# Nanobody variants against an Actinomycetes ribonuclease P protein

The starting design was a 122-residue nanobody modelled against the protein component of ribonuclease P from Actinomycetes. It sat on a mostly helical patch and the neighbouring N-terminal segment, using all three CDRs and part of its framework.

Target sequence: MLPTRHRMTKSSEFRQTVKRGVRTTHADLVIHLRRGCPDSACEQVEGPKVGLIVGKSVGGAVVRHRVSRRLRHAAAELLPKLEPVDRMVIRALPSSSTALSASLRQQLRDGIDRSARRQEPAAERQR

Starting design: EVQLVESGGGLVQPGGSLRLSCAASGFTVSTASMAWYRQAPGKGRELVAGILRDGSTFYADSVKGRFTISRDNAKNTLYLQMNSLRPEDTAVYYCAAYIFYSGGGPDPDHYWGQGTLVTVSS

This is the structural model for those sequences.
């Protein structure tokens, strides 16, 4: 399970990550990864933050909780691939409710790898 | 109690080599995801190399082909072999571990060592 200190809880962080992050689309997930370090943000020692968006299109409450738990486990295993200044938002697509845990983990891993090679060029310009 | 103790840092000339060690206690390195990070003066902490629980490895582009991460399960130790060192590799190097507990135990935790200084200077 993803530790509380690595969970994104502020709506402003969700918005900035979605707006400024590199977006990658996968079979069951959309991933936004922002690797930025504004001068004030470089003082954060808590490590990376990961947020989830698991909406009603994924299913009822039980299904949404199950998908959220599986995504938090996958994110926790991949934290070593993130830097302390990373902010990541994972949006679950409706098909995520039937995806294998190994497939969700691989999609997340691929999204981190692709995004890390190509940080913040387009999203930054939209501000 | 979980501890990570880095060693093997020092002063080395450009083109030289060092091997960093991260001795782990309180958990088994083969069951954790582990990584090396570094922090140069005035900069944020950046990823250098890592090894996931499934054994797959990954490297920052700046060190690919020069650095090799490995672990020795018998010694419960993570290593970073650093070859062809450059002045820009000068930093404090940190070992980090993300430990997963089986069953209904506590949530995985992220642990840092205290760091070991590497200085590459002619």
């Amino acid at each position: 399970m993803l530790p509380t200190r690595h969970r994104m809880t502020k709506s402003s962080e969700f918005r900035q990550t979605v707006k400024r992050g590199v977006r990658t689309t996968h079979a069951d997930l959309v991933i936004h990864l922002r690797r930025g370090c504004p001068d004030s943000a470089c003082e954060q020692v808590e490590g990376p933050k990961v947020g989830l968006i698991v909406g009603k299109s994924v299913g009822g409450a039980v299904v949404r909780h199950r998908v959220s738990r599986r995504l938090r486990h996958a994110a926790a295993e991949l934290l070593p691939k993130l830097e302390p200044v990373d902010r990541m938002v994972i949006r679950a697509l409706p098909s995520s409710s039937t995806a294998l845990s190994a497939s969700l983990r691989q999609q997340l891993r691929d999204g981190i790898d692709r995004s890390a090679r190509r940080q913040e060029p387009a999203a930054e310009r939209q501000r | 109690e979980v501890q990570l103790v880095e060693s093997g840092g020092g002063l080395v000339q450009p083109g030289g080599s060092l091997r960093l060690s991260c001795a782990a206690s309180g958990f088994t390195v083969s069951t954790a995801s582990m990584a090396w990070y570094r922090q140069a003066p005035g900069k944020g902490r950046e990823l250098v190399a890592g090894i996931l629980r499934d054994g797959s490895t990954f490297y920052a582009d700046s060190v690919k082909g020069r650095f090799t991460i490995s672990r020795d399960n018998a010694k419960n130790t993570l290593y970073l072999q650093m070859n062809s060192l450059r002045p820009e590799d000068t930093a404090v190097y940190y070992c980090a571990a993300y430990i997963f507990y089986s069953g209904g135990g506590p949530d995985p935790d992220h642990y840092w060592g205290q760091g070991t200084l590497v200085t590459v200077s002619s």

Residues are numbered sequentially along each chain, not by an antibody scheme. Binder residues S33, Y37, L47, L52 and F58 gathered around the target's P80 to E83 stretch. In CDR2, R53 paired with target E77, while D54 and S56 reached target R109. CDR3 lay across the target's N-terminus and the helix carrying A76 and L79.

All structures and binding outcomes here were computed rather than measured. Each trial was made from, and compared with, the best design at that point, called the parent sequence.

## Trial 1: D54->S

This swap removed the charge from D54 in CDR2, which had formed a salt bridge with target R109. Predicted binding was diminished by it. The variant could not be placed reliably on the target, so its contacts were unknown, but the lost attraction to an arginine was a likely cause.

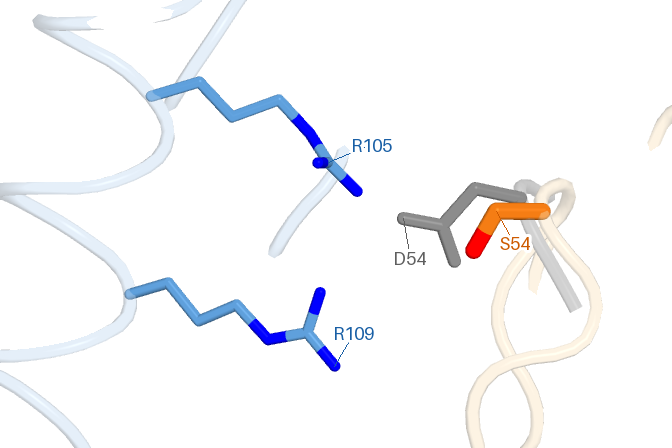
D54->S laid onto the parent's pose, with the old side chain in gray, the new one in orange, and target R105 and R109 in blue. Dashes in these pictures mark polar contacts in a single prediction; the text goes by what most predictions agree on, which may be fewer bonds.

## Trial 2: F100->N and D109->S

Both swaps fell in CDR3, where F100 had rested against target A76 and E77, and D109 had made a salt bridge with target R5. In the prediction, the double mutant looked like a step backward. No dependable arrangement emerged. Losing the ring's broad surface, the charge, or both could have been responsible.

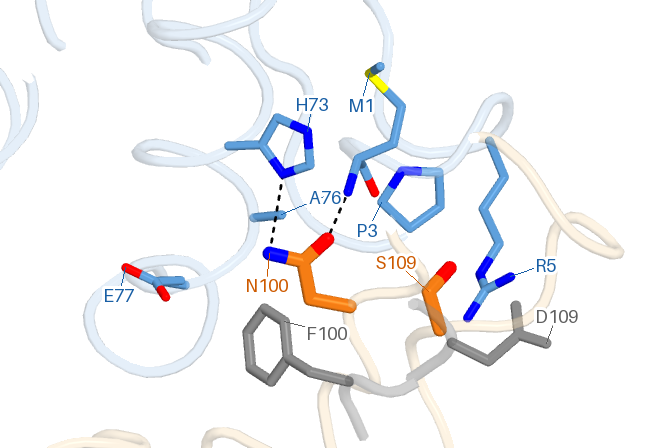
F100->N and D109->S, with target residues including R5, A76 and E77.

## Trial 3: D54->S and Y98->F

The serine swap at D54, the partner of target R109, was combined with removal of the hydroxyl from Y98, a CDR3 residue lying against target P3 and L79. Given these swaps, binding was expected to be diminished. The variant's placement was uncertain. Since D54->S had already been unfavorable alone, the trial said little about the hydroxyl.

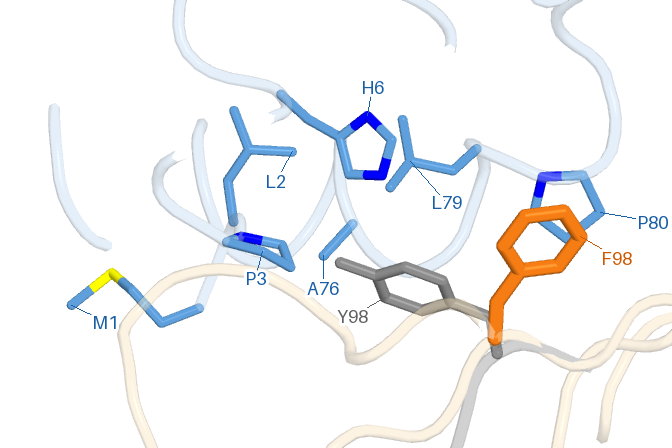
Y98->F laid onto the parent's pose, near target P3, L79 and P80.

## Trial 4: F100->Y and D109->Y

Tyrosine replaced both F100, beside target A76 and E77, and D109, the charge partner of target R5. The variant showed poorer predicted binding, and the starting design remained the parent sequence. With no trustworthy model of the complex, this trial alone could not separate the added hydroxyl at 100 from the exchange of an acid for a bulky ring at 109.

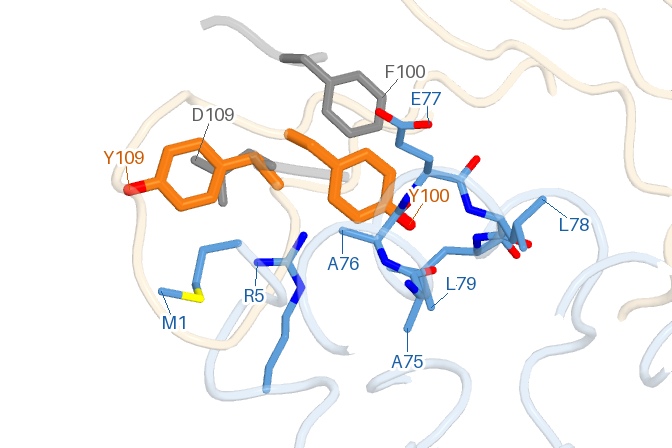
F100->Y and D109->Y laid onto the parent's pose, near target R5, A76 and E77.

## Trial 5: F100->Y

Here F100->Y was examined alone, adding a hydroxyl to the ring that lay against target A76 and E77. Predicted binding was greatly enhanced, and the variant became the parent sequence.

Y100 kept the packing and added hydrogen bonds to the backbone of A76 and E77. Tyrosine probably suited this spot because it could both cover the helix and anchor to its main chain. Elsewhere, binder P108 gained contact with target P3, and binder D109 lost its salt bridge with R5. The result also pointed to D109->Y as the harmful swap in trial 4.

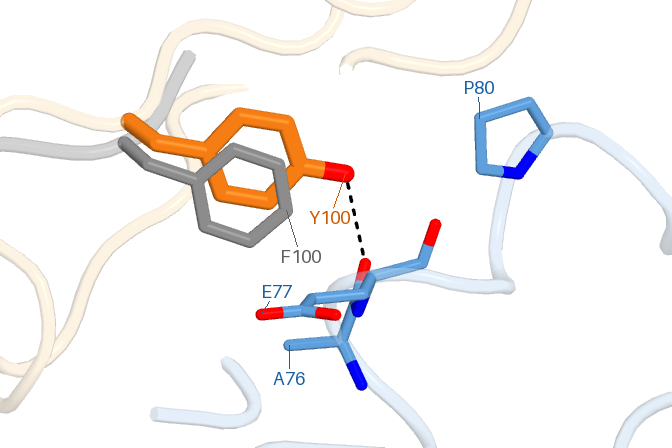
F100->Y, with target A76, E77 and P80.

## Trial 6: D109->E

This swap lengthened D109, which by now only grazed target R5, while keeping its charge. The mutant looked like a large step backward in the prediction, and its position on the target was unresolved. So faint a contact did not explain the loss. Aspartate may have helped shape CDR3, which would fit the setbacks in the variants carrying serine or tyrosine here.

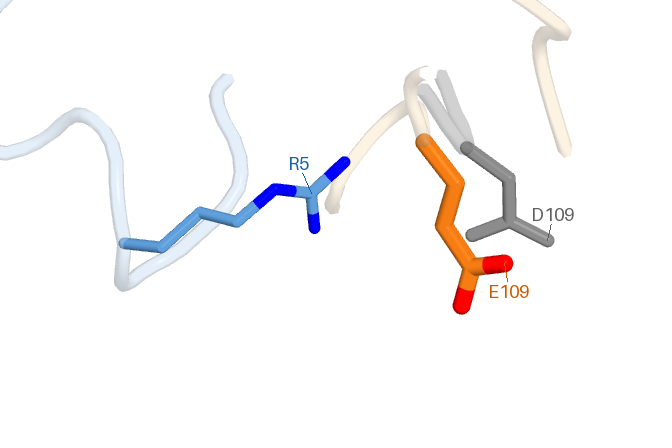
D109->E laid onto the parent's pose, beside target R5.

## Trial 7: D107->S

Serine replaced D107 in CDR3, which had made only glancing contact with target M1 and L2. Given this swap, improved binding was expected, and it was carried forward. S107 settled against target P3. A small neutral side chain probably suited this largely nonpolar stretch better than a carboxylate, which is costly to shield from water.

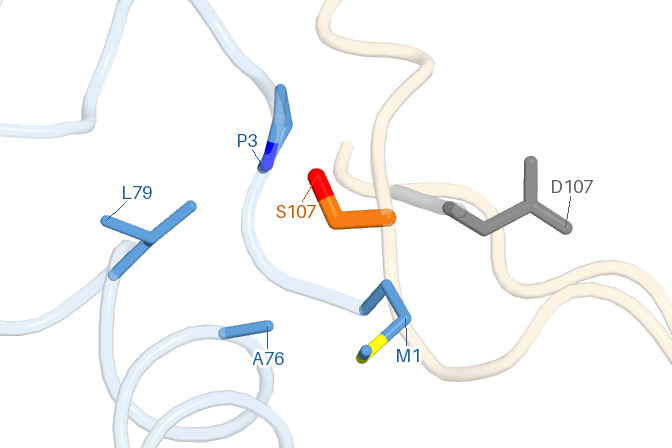
D107->S, with target M1, P3, A76 and L79.

## Trial 8: S33->D

An acid replaced S33 in CDR1, which had lightly brushed target E77 and P80. The variant showed far poorer predicted binding and had no well-defined placement. Repulsion from E77 was one plausible cause, and crowding beside P80 was another.

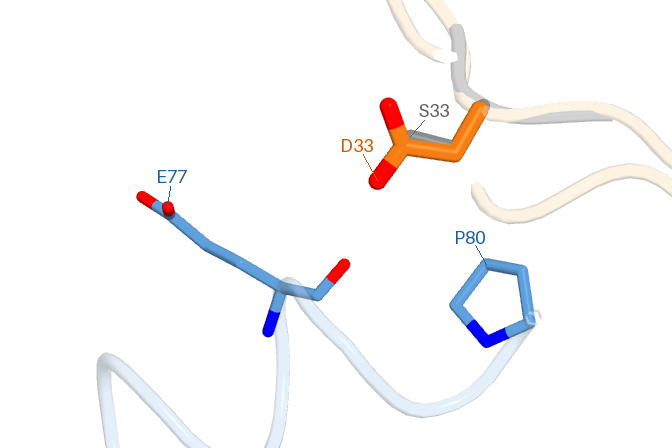
S33->D laid onto the parent's pose, beside target E77 and P80.

## Trial 9: D54->E and P106->S

These swaps changed D54, by then only marginally in contact with target R109, and P106 in CDR3, whose backbone had hydrogen-bonded to that of target M1. Predicted binding was essentially unaffected, and the parent sequence was kept.

E54 stayed just within reach of R109, S106 made no lasting target contact, and binder Y100 lost its packing against E77. Keeping the charge may explain why glutamate seemed tolerated at 54 where serine was not, although the two swaps could have offset each other.

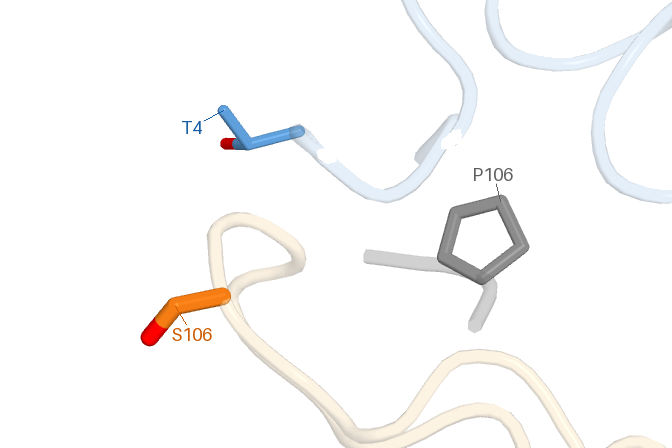
P106->S, with the parent binder laid onto the variant's pose and target T4 drawn.

## Trial 10: S33->N

S33, at the fringe of target E77 and P80, became asparagine, which is neutral and about the size of aspartate. Computationally, the mutant looked like a major step backward, with no reliable fit to the target. Charge alone therefore seemed unlikely to explain trial 8, and a shortage of room fitted both results.

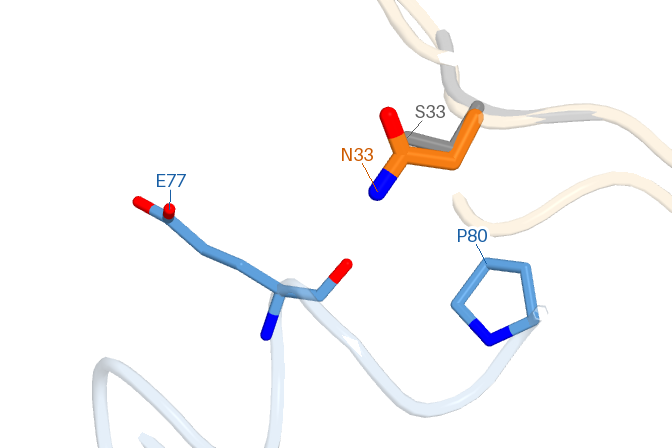
S33->N laid onto the parent's pose, beside target E77 and P80.

## Trial 11: P108->F and H110->Q

Two CDR3 residues changed. P108 had leaned on target P3 and hydrogen-bonded through its backbone to R5, while H110 had skimmed target R5 and H6. Given the pair, binding was expected to improve, and both swaps entered the parent sequence.

F108 nestled among target P3, H6, A76 and L79, whereas Q110 remained as peripheral as the histidine. Binder P106 gained packing against target M1 and R72, but binder Y37 lost its hydrogen bond to the L82 backbone, and binder Y98 its contact with L79. The new ring may have filled space between the target's N-terminal segment and the helix, though the gain could be assigned only to the pair.

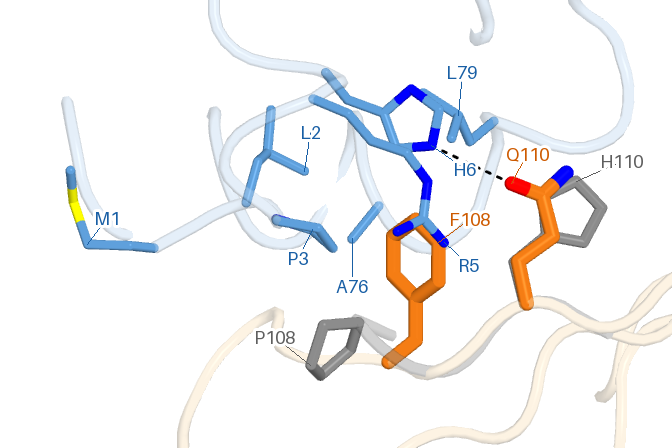
P108->F and H110->Q, with target residues including P3, R5, H6, A76 and L79.

## Trial 12: L52->Y

Tyrosine replaced L52 in CDR2, which had pressed against target P80. The variant showed much poorer computed binding, and its contacts could not be established. The longer, rigid side chain probably did not fit where leucine had met the proline.

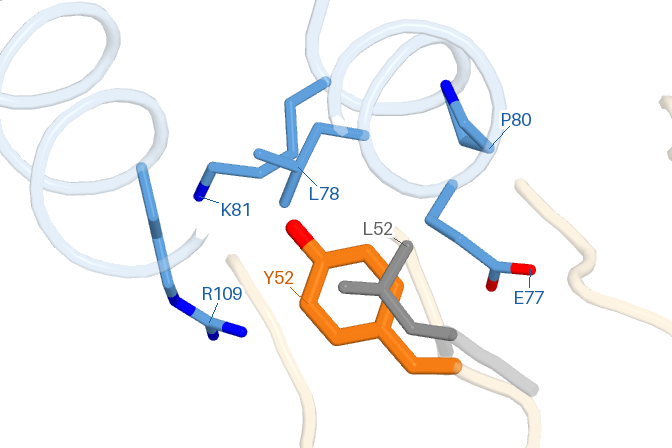
L52->Y laid onto the parent's pose, near target E77, P80, K81 and R109.

## Trial 13: F58->L

Here leucine was examined in place of F58, the CDR2 ring covering target P80 and K81. Predicted binding was sharply diminished, and no convincing complex emerged. Flat aromatic faces pack well against proline rings and the carbon chain of lysine, and a smaller, branched leucine probably could not supply that surface.

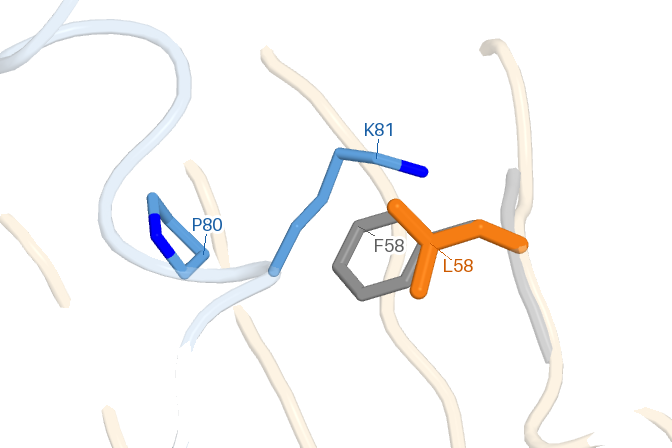
F58->L laid onto the parent's pose, beside target P80 and K81.

## Trial 14: Y98->L

Leucine replaced Y98, which in this parent sequence rested on target P80. The mutant looked like a severe setback in the prediction, and its orientation was left in doubt. As at position 58, hydrophobicity alone seemed insufficient. The ring's reach and shape probably mattered, though a role for the hydroxyl was not excluded.

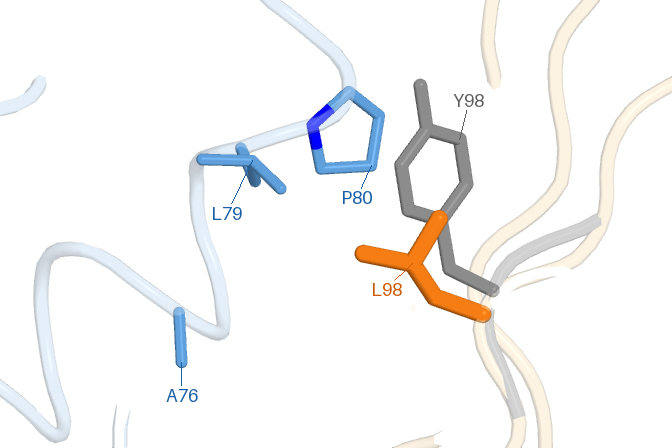
Y98->L, with target A76, L79 and P80.

## Trial 15: S33->A

This swap removed the hydroxyl from S33, which only just reached target P80. Given alanine, expected binding was about the same, and the parent sequence kept its serine. A33 made the same faint contact. Alongside the aspartate and asparagine results, this suggested that small size mattered more here than hydrogen bonding.

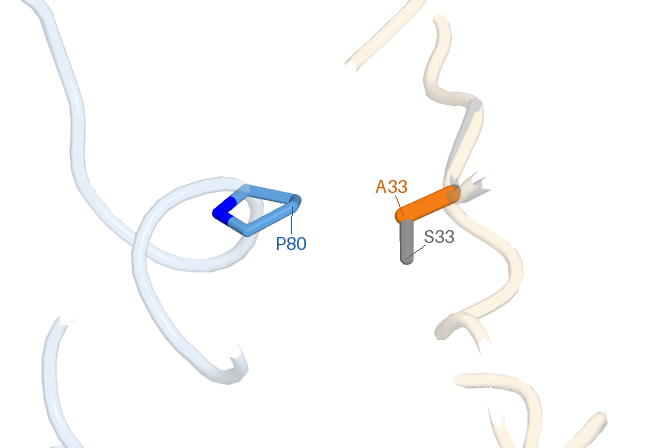
S33->A, with target P80.

## Trial 16: F108->S

Serine replaced F108, the ring lodged among target P3, H6, A76 and L79. The variant showed far poorer predicted binding and could not be positioned with any certainty. Serine probably left that space unfilled. Because Q110 was retained, the result supported an important role for F108 in this parent sequence, without showing whether H110->Q contributed.

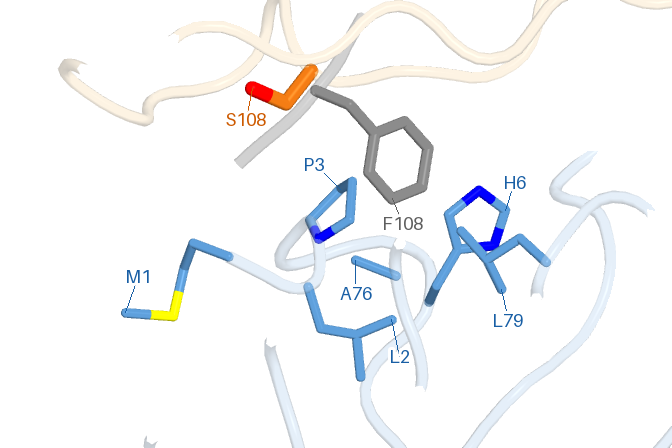
F108->S, with target residues including P3, H6, A76 and L79.

## The resulting design: F100->Y, D107->S, P108->F and H110->Q

The best design overall came from trial 11. It was predicted to bind far better than the starting design, and its interface was modelled with confidence.

Final sequence: EVQLVESGGGLVQPGGSLRLSCAASGFTVSTASMAWYRQAPGKGRELVAGILRDGSTFYADSVKGRFTISRDNAKNTLYLQMNSLRPEDTAVYYCAAYIYYSGGGPSFDQYWGQGTLVTVSS

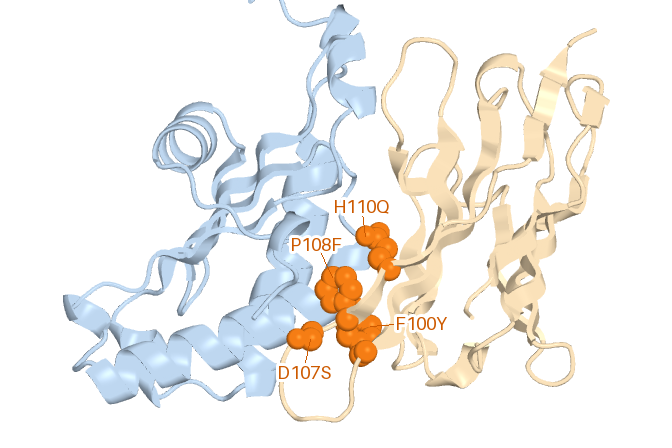
The whole final complex, with the target in pale blue, the binder in pale orange, and side chains that differ from the start as orange spheres.

## What the predictions favored

The predictions favored a close fit around target P80: aromatic rings at binder positions 58 and 98, leucine at 52, and a small serine or alanine at 33. The framework extended this patch, with Y37 hydrogen-bonded to the P80 backbone, L47 against K81 and E83, and R45 against P84, although those binder positions were never varied.

In CDR3, they favored tyrosine at 100 to cover target A76 and E77 and bond to the helix backbone, and phenylalanine at 108 to span target P3, H6, A76 and L79. Neutral serine was preferred to aspartate at 107, beside the target's N-terminus. In CDR2, binder R53 paired with target E77, and an acid was favored at 54, near target R105 and R109. Its salt bridge in the final model was with R105.

The swaps to avoid, on these predictions, were those that enlarged position 33, put tyrosine at 52, removed the rings at 58, 98 or 108, or neutralized 54. Aspartate at 109 was also best left alone, even though it made no clear target contact in the final model.